# A minibinder for a putative ligase from Tetrasphaera

The binder covered a surface of the target, a putative ligase from Tetrasphaera, where a helix lay beside a group of loops. The helix, near the N-terminus, displayed a row of arginines. The loops offered exposed backbone, some nonpolar side chains and a tyrosine ring. All structures and effects on binding described here came from computational prediction, not from laboratory tests.

Target sequence: MPSAKQILRAERRARRRQIALARDLAADGEAMAQHLEPLLDELGIGAGDAVTAYEPIPGEPDIRPVCRVLAARGARVLVPITLASYDLDWADLADPGRTPLGLDAHAPCRLLLVPGLSVDHTGARIGQAGGCYDRSLPLADRRSPRVVILHPEEILVEPMPTDPWDQRVDGVLSAAGLAWLDTSR

Starting binder sequence: SIAEKIDRSAEPLLEQQAANLTAFAMLEFARERLVAIAEGASVSEYSEEEREHLRAGIDLFQILLEETGMLESPEGREVYAFLKRVYDALKE

Structure prediction before any mutation:
Amino acid sequence: MPSAKQILRAERRARRRQIALARDLAADGEAMAQHLEPLLDELGIGAGDAVTAYEPIPGEPDIRPVCRVLAARGARVLVPITLASYDLDWADLADPGRTPLGLDAHAPCRLLLVPGLSVDHTGARIGQAGGCYDRSLPLADRRSPRVVILHPEEILVEPMPTDPWDQRVDGVLSAAGLAWLDTSR
Amino acid sequence: SIAEKIDRSAEPLLEQQAANLTAFAMLEFARERLVAIAEGASVSEYSEEEREHLRAGIDLFQILLEETGMLESPEGREVYAFLKRVYDALKE
């Protein structure tokens, strides 16, 4: 009784494995950091600002160079802690103890870098498992861009299935560049 | 037992991922459920959300078994095959 989303997640995880084997993930990470710099300049990201990111798992785009650029600007980088309830708590990436900061610690973040497995051109995103970011993203400042981090091959041409509670993203960052999505749908 | 083999395979992988809190949590979540399933727990009792998290964790576990060369051993191949069986059962 798999849902259309479950089928899509399984397909995208399998495809991600093939994509990751074919790519130079370290070089991709450096490229993503370069592609993000103009947005960071436009937003004026620096000391006193916070940005969400995450720690990449094997096969994911290597966001670590992006995190280094953010830290070099003096920004605080928040990473998720997945709770047993599947809510997200947050910790400072610079804190090796990963002290939980609270479910809404990301509320003042000026930019939200989020993981995913795919995105379509309307900003619909599929994550690794159901719902953690969909519950968390509404707690952040609505004016702050949501940018999913993907391999270039993971941007879908066709619309994906969605539910009413799904949170869309505003843009996608990959080794190929930063692109804004049409979220009017 | 397959449960013991799952634990033996997972232990060095969890140690390797200790600095990556997300990967560690995913692998530990999967390890606990896979051991329970190996000991008789039914996948049908897991919620849709738990099943999705377990699928993601199994995928990570298989990737790590391949990347670390554990499939060169009969024990590693046995664990991998069990992971595939559970993954397939979760689709139903």
């Amino acid at each position: 009784m798999p849902s259309a989303k479950q089928i899509l997640r399984a397909e995208r995880r399998a495809r991600r494995r093939q994509i990751a084997l074919a790519r130079d993930l370290a070089a991709d990470g450096e490229a993503m950091a370069q592609h993000l710099e103009p947005l960071l300049d436009e937003l004026g990201i620096g000391a006193g600002d916070a940005v969400t990111a995450y720690e990449p798992i094997p096969g994911e785009p290597d966001i670590r160079p992006v995190c280094r650029v953010l830290a070099a600007r003096g920004a605080r980088v928040l990473v998720p802690i997945t709770l047993a309830s599947y809510d997200l708590d947050w910790a400072d990436l610079a804190d090796p103890g990963r002290t939980p900061l609270g479910l809404d610690a990301h509320a003042p973040c000026r930019l939200l870098l989020v993981p995913g497995l795919s995105v379509d051109h309307t900003g619909a995103r599929i994550g690794q498992a159901g719902g953690c970011y969909d519950r968390s993203l509404p707690l952040a400042d609505r004016r702050s861009p949501r940018v999913v981090i993907l391999h270039p091959e993971e941007i879908l041409v066709e619309p994906m299935p969605t539910d009413p509670w799904d949170q869309r993203v505003d843009g996608v960052l990959s080794a190929a560049g930063l692109a804004w999505l049409d979220t009017s749908r | 037992s397959i449960a013991e083999k799952i634990d033996r395979s997972a232990e060095p992988l969890l140690e390797q991922q200790a600095a990556n809190l997300t990967a560690f949590a995913m692998l530990e979540f999967a390890r606990e459920r896979l051991v329970a399933i190996a000991e008789g727990a039914s996948v049908s009792e897991y919620s849709e959300e738990e099943r999705e998290h377990l699928r993601a964790g199994i995928d990570l576990f298989q990737i790590l078994l391949e990347e670390t060369g554990m499939l060169e051993s009969p024990e590693g191949r046995e664990v991998y095959a069990f992971l595939k069986r559970v993954y397939d059962a979760l689709k139903e």

The binder was a helical protein of 92 residues. Its helix 3 followed the target helix, placing binder E52, D59 and E66 by target R9, R13 and R17, while binder E49 and H53 rested against target Y86. Binder N20, L21, T22, M26 and L60 covered target P56, I57, P58 and R98. Each trial altered the best design so far, called the template, and was compared with it.

## The loop before helix 2 and the tyrosine patch

Trial 1 changed A to H at position 19 and H to V at position 53. Predicted binding was worse than the template's. Binder A19, in the loop before helix 2, had only grazed target E55, whereas H53 on helix 3 had rested against target Y86 and A129. The variant could not be placed reliably, so its contacts were unknown. A short valine may have been a poor substitute for a ring beside a tyrosine, but either change could have been responsible.

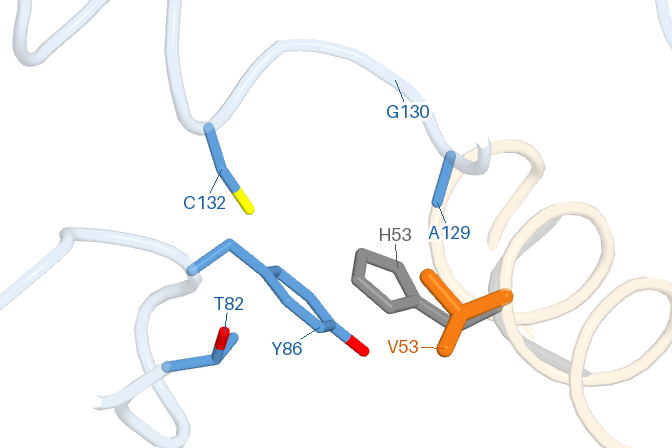
H to V at position 53, overlaid on the template's pose near target Y86, A129 and G130, with the old side chain gray, the new one orange and target residues blue. Here and below, any dashes link polar atoms that lie close in one sampled model; only those that persist from model to model count as bonds in the text.

Trial 2 changed Q to A at position 16 and K to L at position 91. Against the template, this variant won on predicted affinity, and both changes were carried forward. Binder position 16, in helix 1, had no stable target contact before or after, and position 91, in helix 4, only brushed target P2 with either side chain. Elsewhere, binder L21 gained contact with target I81, and target R17 gained a salt bridge to binder D59 and a hydrogen bond to binder Q62. The benefit may have been indirect, since the contacts of the changed residues did not explain it.

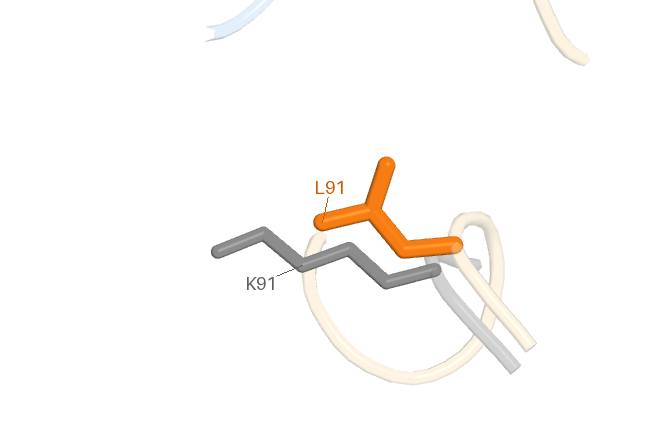
K to L at position 91, with no target residue near enough to be drawn.

Trial 3 changed N to A at position 20 and L to Q at position 21. The variant was predicted to bind far less avidly than the template. Binder N20 had hydrogen-bonded to the backbone of target P56, and L21, in helix 2, had lain against target I81 and R98. No dependable binding arrangement emerged for the variant. Alanine cannot make a side-chain hydrogen bond, and glutamine is a more polar neighbor for an isoleucine, so both changes plausibly contributed.

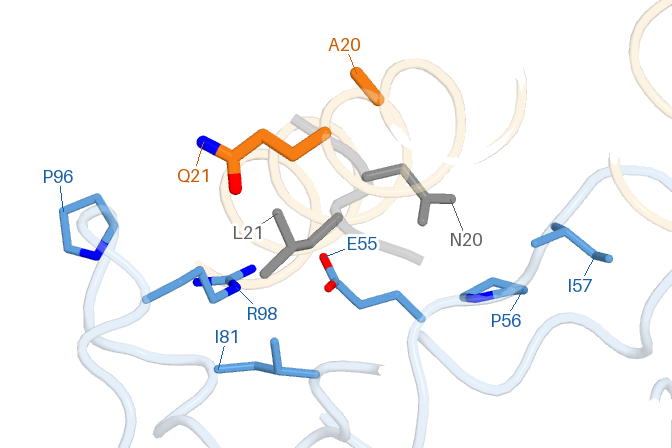
N to A at position 20 and L to Q at position 21, overlaid on the template's pose near target P56, I81 and R98.

Trial 4 built a variant from the template with H to R at position 53. It was predicted to be much the weaker binder. The histidine had fitted against target Y86 and A129, but with arginine the binder's placement became uncertain. This lone change showed that position 53 mattered in itself. A compact ring probably suited the site better than a long, positively charged chain.

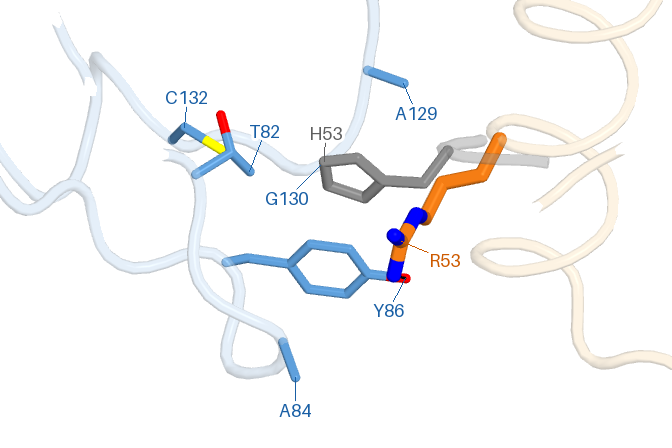
H to R at position 53, with target T82, Y86, A129 and G130.

## Helix 3 along the arginine row

Trial 5 changed N to L at position 20 and Q to D at position 62. Afterward, the binder was expected to hold the target far more loosely than the template did. Binder N20 had hydrogen-bonded to the backbone of target P56, and binder Q62 to target R17. Neither replacement could be located with confidence. Leucine lacks the amide of asparagine, and aspartate, although attracted to arginine, has less reach than glutamine. The loss of N20, shared with trial 3, was a plausible but unproven cause.

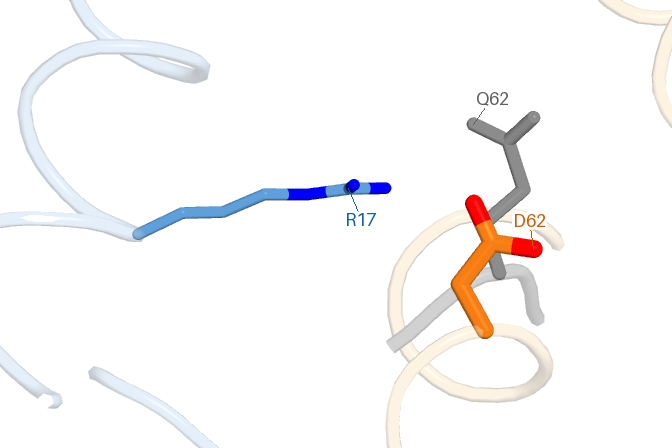
Q to D at position 62, overlaid on the template's pose beside target R17.

Trial 6 changed E to D at position 50 and A to K at position 56. Relative to the template, computed binding was far worse. Binder E50 had leaned on target Y86, and A56 had made only glancing contact with target R13 and Q128. The variant's docking was too uncertain to interpret. Lysine may have crowded the site and repelled target R13, while the shorter aspartate may have fallen short of the tyrosine.

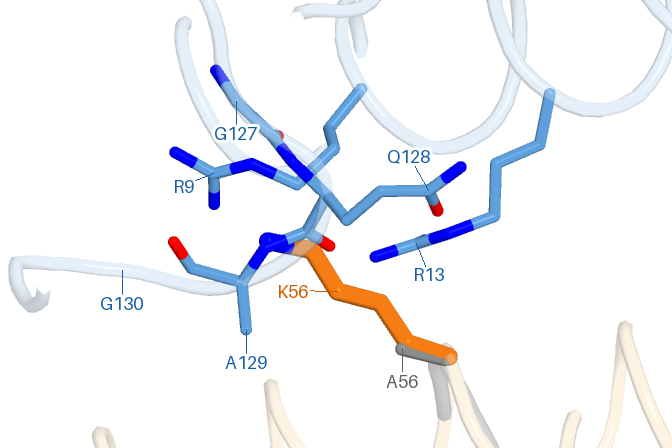
A to K at position 56, overlaid on the template's pose near target R9, R13 and Q128.

Trial 7 changed R to E at position 55. The variant beat the template on predicted affinity by a wide margin and replaced it. Binder R55 had held a positive charge close to target R13. Glutamate instead formed a salt bridge with that arginine, and it also lay against target Q6 and hydrogen-bonded to it. Binder E52 gained a hydrogen bond to the backbone of target G130, although binder L21 lost contact with target I81. The likely reason for so large a gain was that one change both removed a repulsion and supplied an attraction.

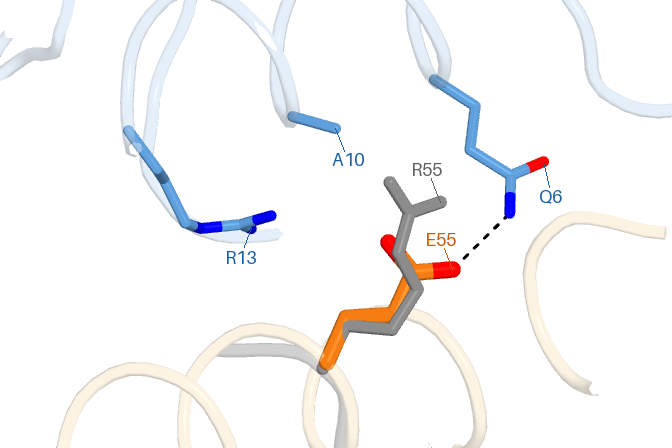
R to E at position 55, with target Q6, A10 and R13.

Trial 8 changed L to M at position 65. The variant was expected to bind about as well as the template, which stayed in place. Although this position belonged to helix 3, neither side chain made lasting contact with the target. Exchanging similar nonpolar residues there apparently mattered little.

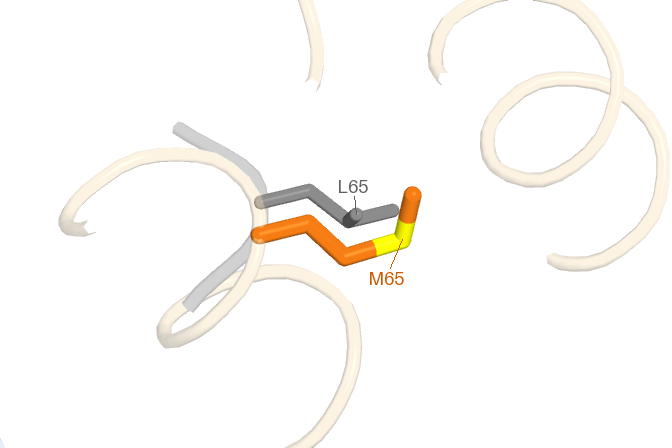
L to M at position 65, with no target residue near enough to be drawn.

Trial 9 built a variant with E to R at position 55 and Q to I at position 62. It was modelled as a weaker binder than the template. Binder position 55 gave up its hold on target Q6 and again set a like charge near target R13. Binder I62 only skimmed target R17, where glutamine had made a hydrogen bond. Binder E48 gained a hydrogen bond to target Q6, but binder E52, A56 and D59 lost contacts. The return of the repulsion seen before trial 7 probably contributed, and the isoleucine's share could not be separated.

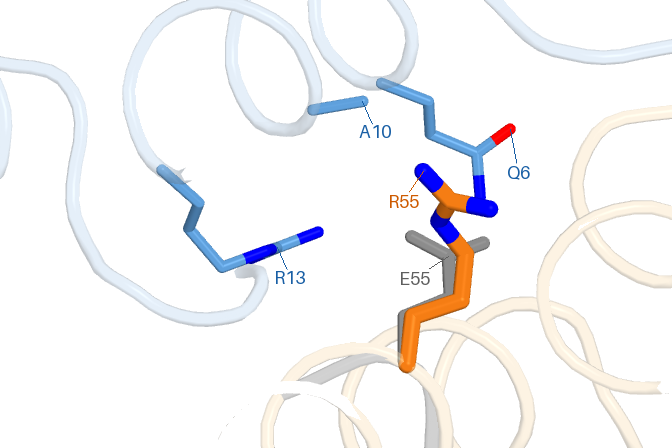
E to R at position 55, with target Q6, A10 and R13.

Trial 10 changed H to I at position 53 and E to L at position 55. After these changes, the binder's predicted grip was looser than the template's. Binder I53 still met target Y86 but no longer A129. Binder L55 merely brushed target R13, without the salt bridge or the hydrogen bond to target Q6. Binder E52 moved from target A129 to Q6, and binder A56 lost target Q128. Nonpolar side chains seemed unable to stand in for this polar pair.

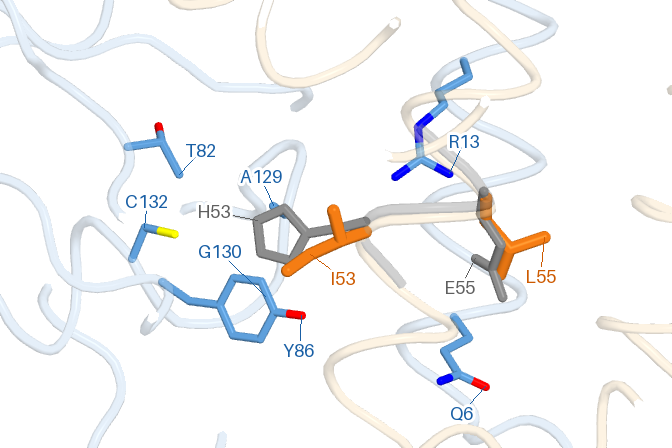
H to I at position 53 and E to L at position 55, with target Q6, R13, Y86 and A129.

Trial 11 changed A to T at position 56 and E to Y at position 92. Predicted binding came out worse than the template's. Binder T56 kept alanine's contact with target Q128 and added hydrogen bonds to that residue's backbone and to target R13. Binder position 92 stayed at the fringe of the target's N-terminus, and binder E52 lost contact with target A129. The contacts did not clearly explain the result, a reminder that added hydrogen bonds need not improve a design.

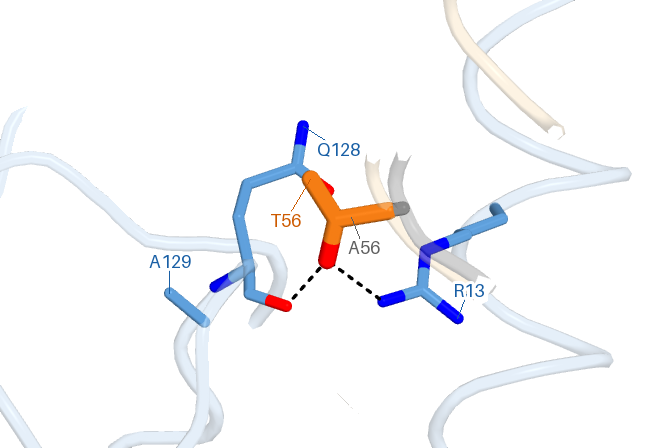
A to T at position 56, with target R13, Q128 and A129.

## The target loops and the residues facing them

Trial 12 changed A to G at position 19 and V to L at position 35. Against the template, the variant won on computed affinity, and both changes were kept. Binder G19 lightly touched target R98 as well as target E55, which alanine had already grazed. Position 35, in helix 2, had no persistent target contact in either form. Glycine may have let the loop settle, or leucine may have steadied the helix, but the contacts decided neither point.

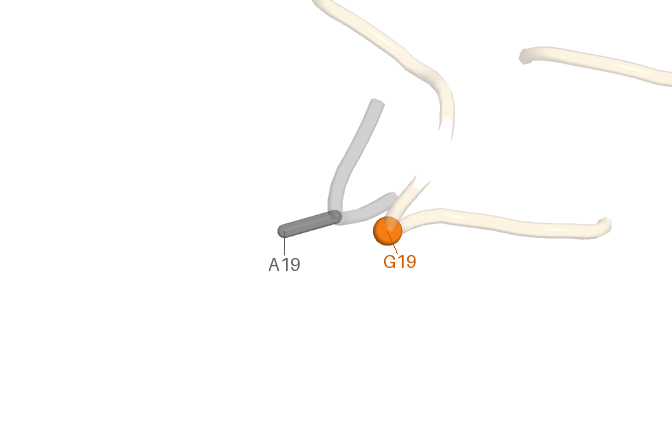
A to G at position 19, with no target residue near enough to be drawn.

Trial 13 changed N to Y at position 20 and E to K at position 49. This variant was predicted to bind much less avidly than the template. Binder Y20 lost the hydrogen bond to target P56 and scarcely reached target E55. Binder K49 still lay against target Y86 and also met G130, but the salt bridge with target R135 became a meeting of like charges. Either loss could have been costly, and new contacts by binder L21 and E52 evidently did not compensate.

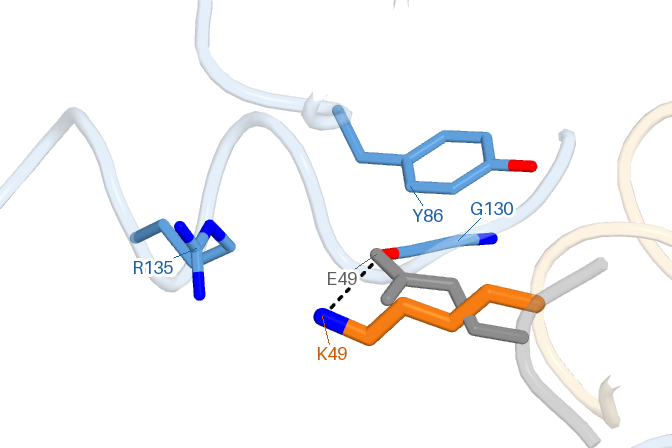
E to K at position 49, with target Y86, G130 and R135.

Trial 14 built a variant from the template with L to K at position 60. In the prediction, it was by far the weaker binder. Binder L60, on helix 3, had rested on target P58. Lysine instead lay along target I57 and formed a salt bridge with target E60. Binder N20 shifted its hydrogen bond from the backbone of target P56 to that of target E55, and binder M26 lost target I57. Putting a charge on this nonpolar patch appeared to disturb more than the salt bridge repaid.

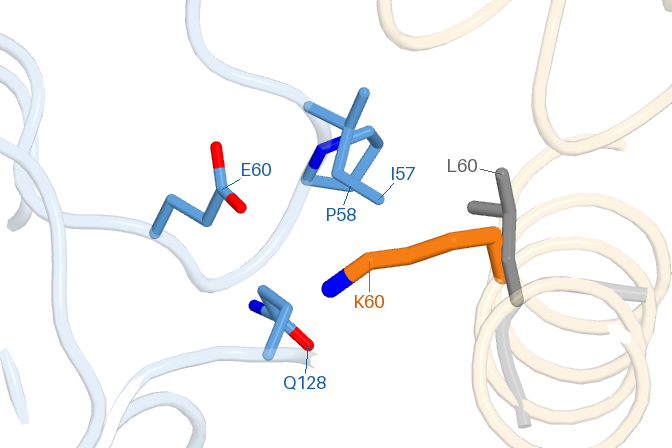
L to K at position 60, with target I57, P58, E60 and Q128.

Trial 15 changed E to M at position 52 and A to W at position 56. The binder was then expected to hold on more loosely than the template. Binder M52 stayed against target A129 and G130, but without glutamate's salt bridge to target R9 or its hydrogen bond to the G130 backbone. Binder W56 spread across target I57, Q128 and A129, while binder M26 moved from target I57 to T82. The added bulk may have displaced a neighbor without making up for the lost polar bonds.

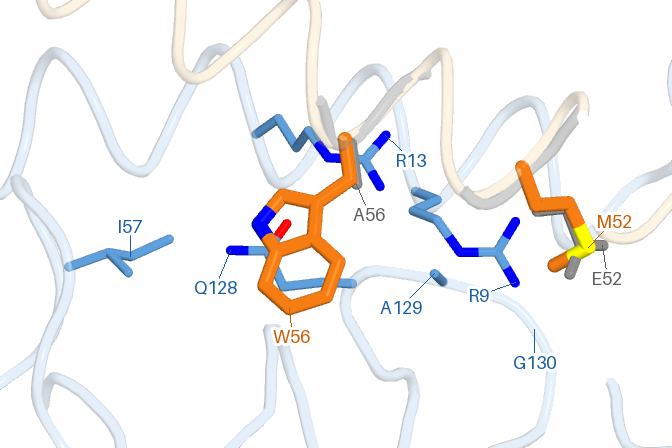
E to M at position 52 and A to W at position 56, with target R9, I57, Q128, A129 and G130.

Trial 16 changed M to W at position 26 and A to Q at position 56. Modelled binding was far worse than the template's. On helix 2, binder W26 met target A129, whereas methionine had covered target I57. Binder Q56 stayed against target Q128 and hydrogen-bonded to target R13, and binder F29 gained contact with target T82. The two larger side chains may have crowded the same stretch of target loop, though neither was tested alone.

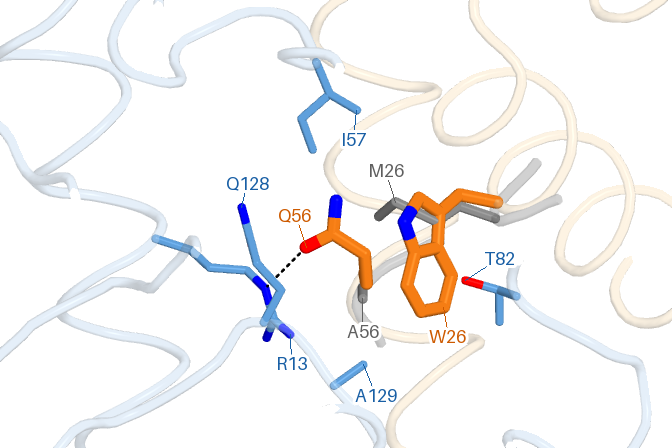
A to Q at position 56 and M to W at position 26, with target R13, I57, T82, Q128 and A129.

## The interface as a whole

The best design was the variant from trial 12, predicted to bind far better than the start. It carried Q to A at position 16, A to G at position 19, V to L at position 35, R to E at position 55 and K to L at position 91. Its interface was modelled with confidence, and in that structure binder L91 lay against target Q6 and A10.

Final binder sequence: SIAEKIDRSAEPLLEAQAGNLTAFAMLEFARERLLAIAEGASVSEYSEEEREHLEAGIDLFQILLEETGMLESPEGREVYAFLKRVYDALLE

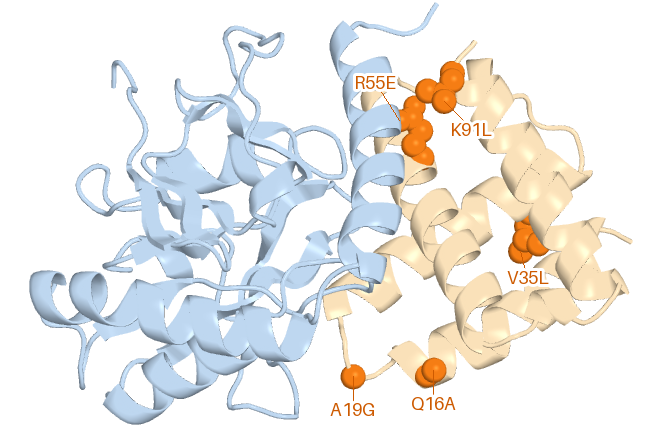
The final complex, with the target pale blue, the binder pale orange and the side chains that differ from the start as orange spheres.

The predictions favored acidic side chains on helix 3 opposite the target's arginines: binder E49, E52, E55, D59 and E66, facing target R135, R9, R13 and R17. The clearest evidence was for glutamate at position 55. Single changes also supported the compact ring of binder H53 against target Y86 and the nonpolar L60 against target P58. Paired changes suggested, less firmly, keeping binder N20 for its hydrogen bond to target backbone, nonpolar L21 and M26 against target I81 and I57, and a small alanine at position 56.

The predictions disfavored positive charge near the target's arginines, a lysine on the nonpolar patch and extra bulk beside target Q128 and A129. They also gave no reason to pursue a new hydrogen bond or salt bridge at the expense of the surrounding fit.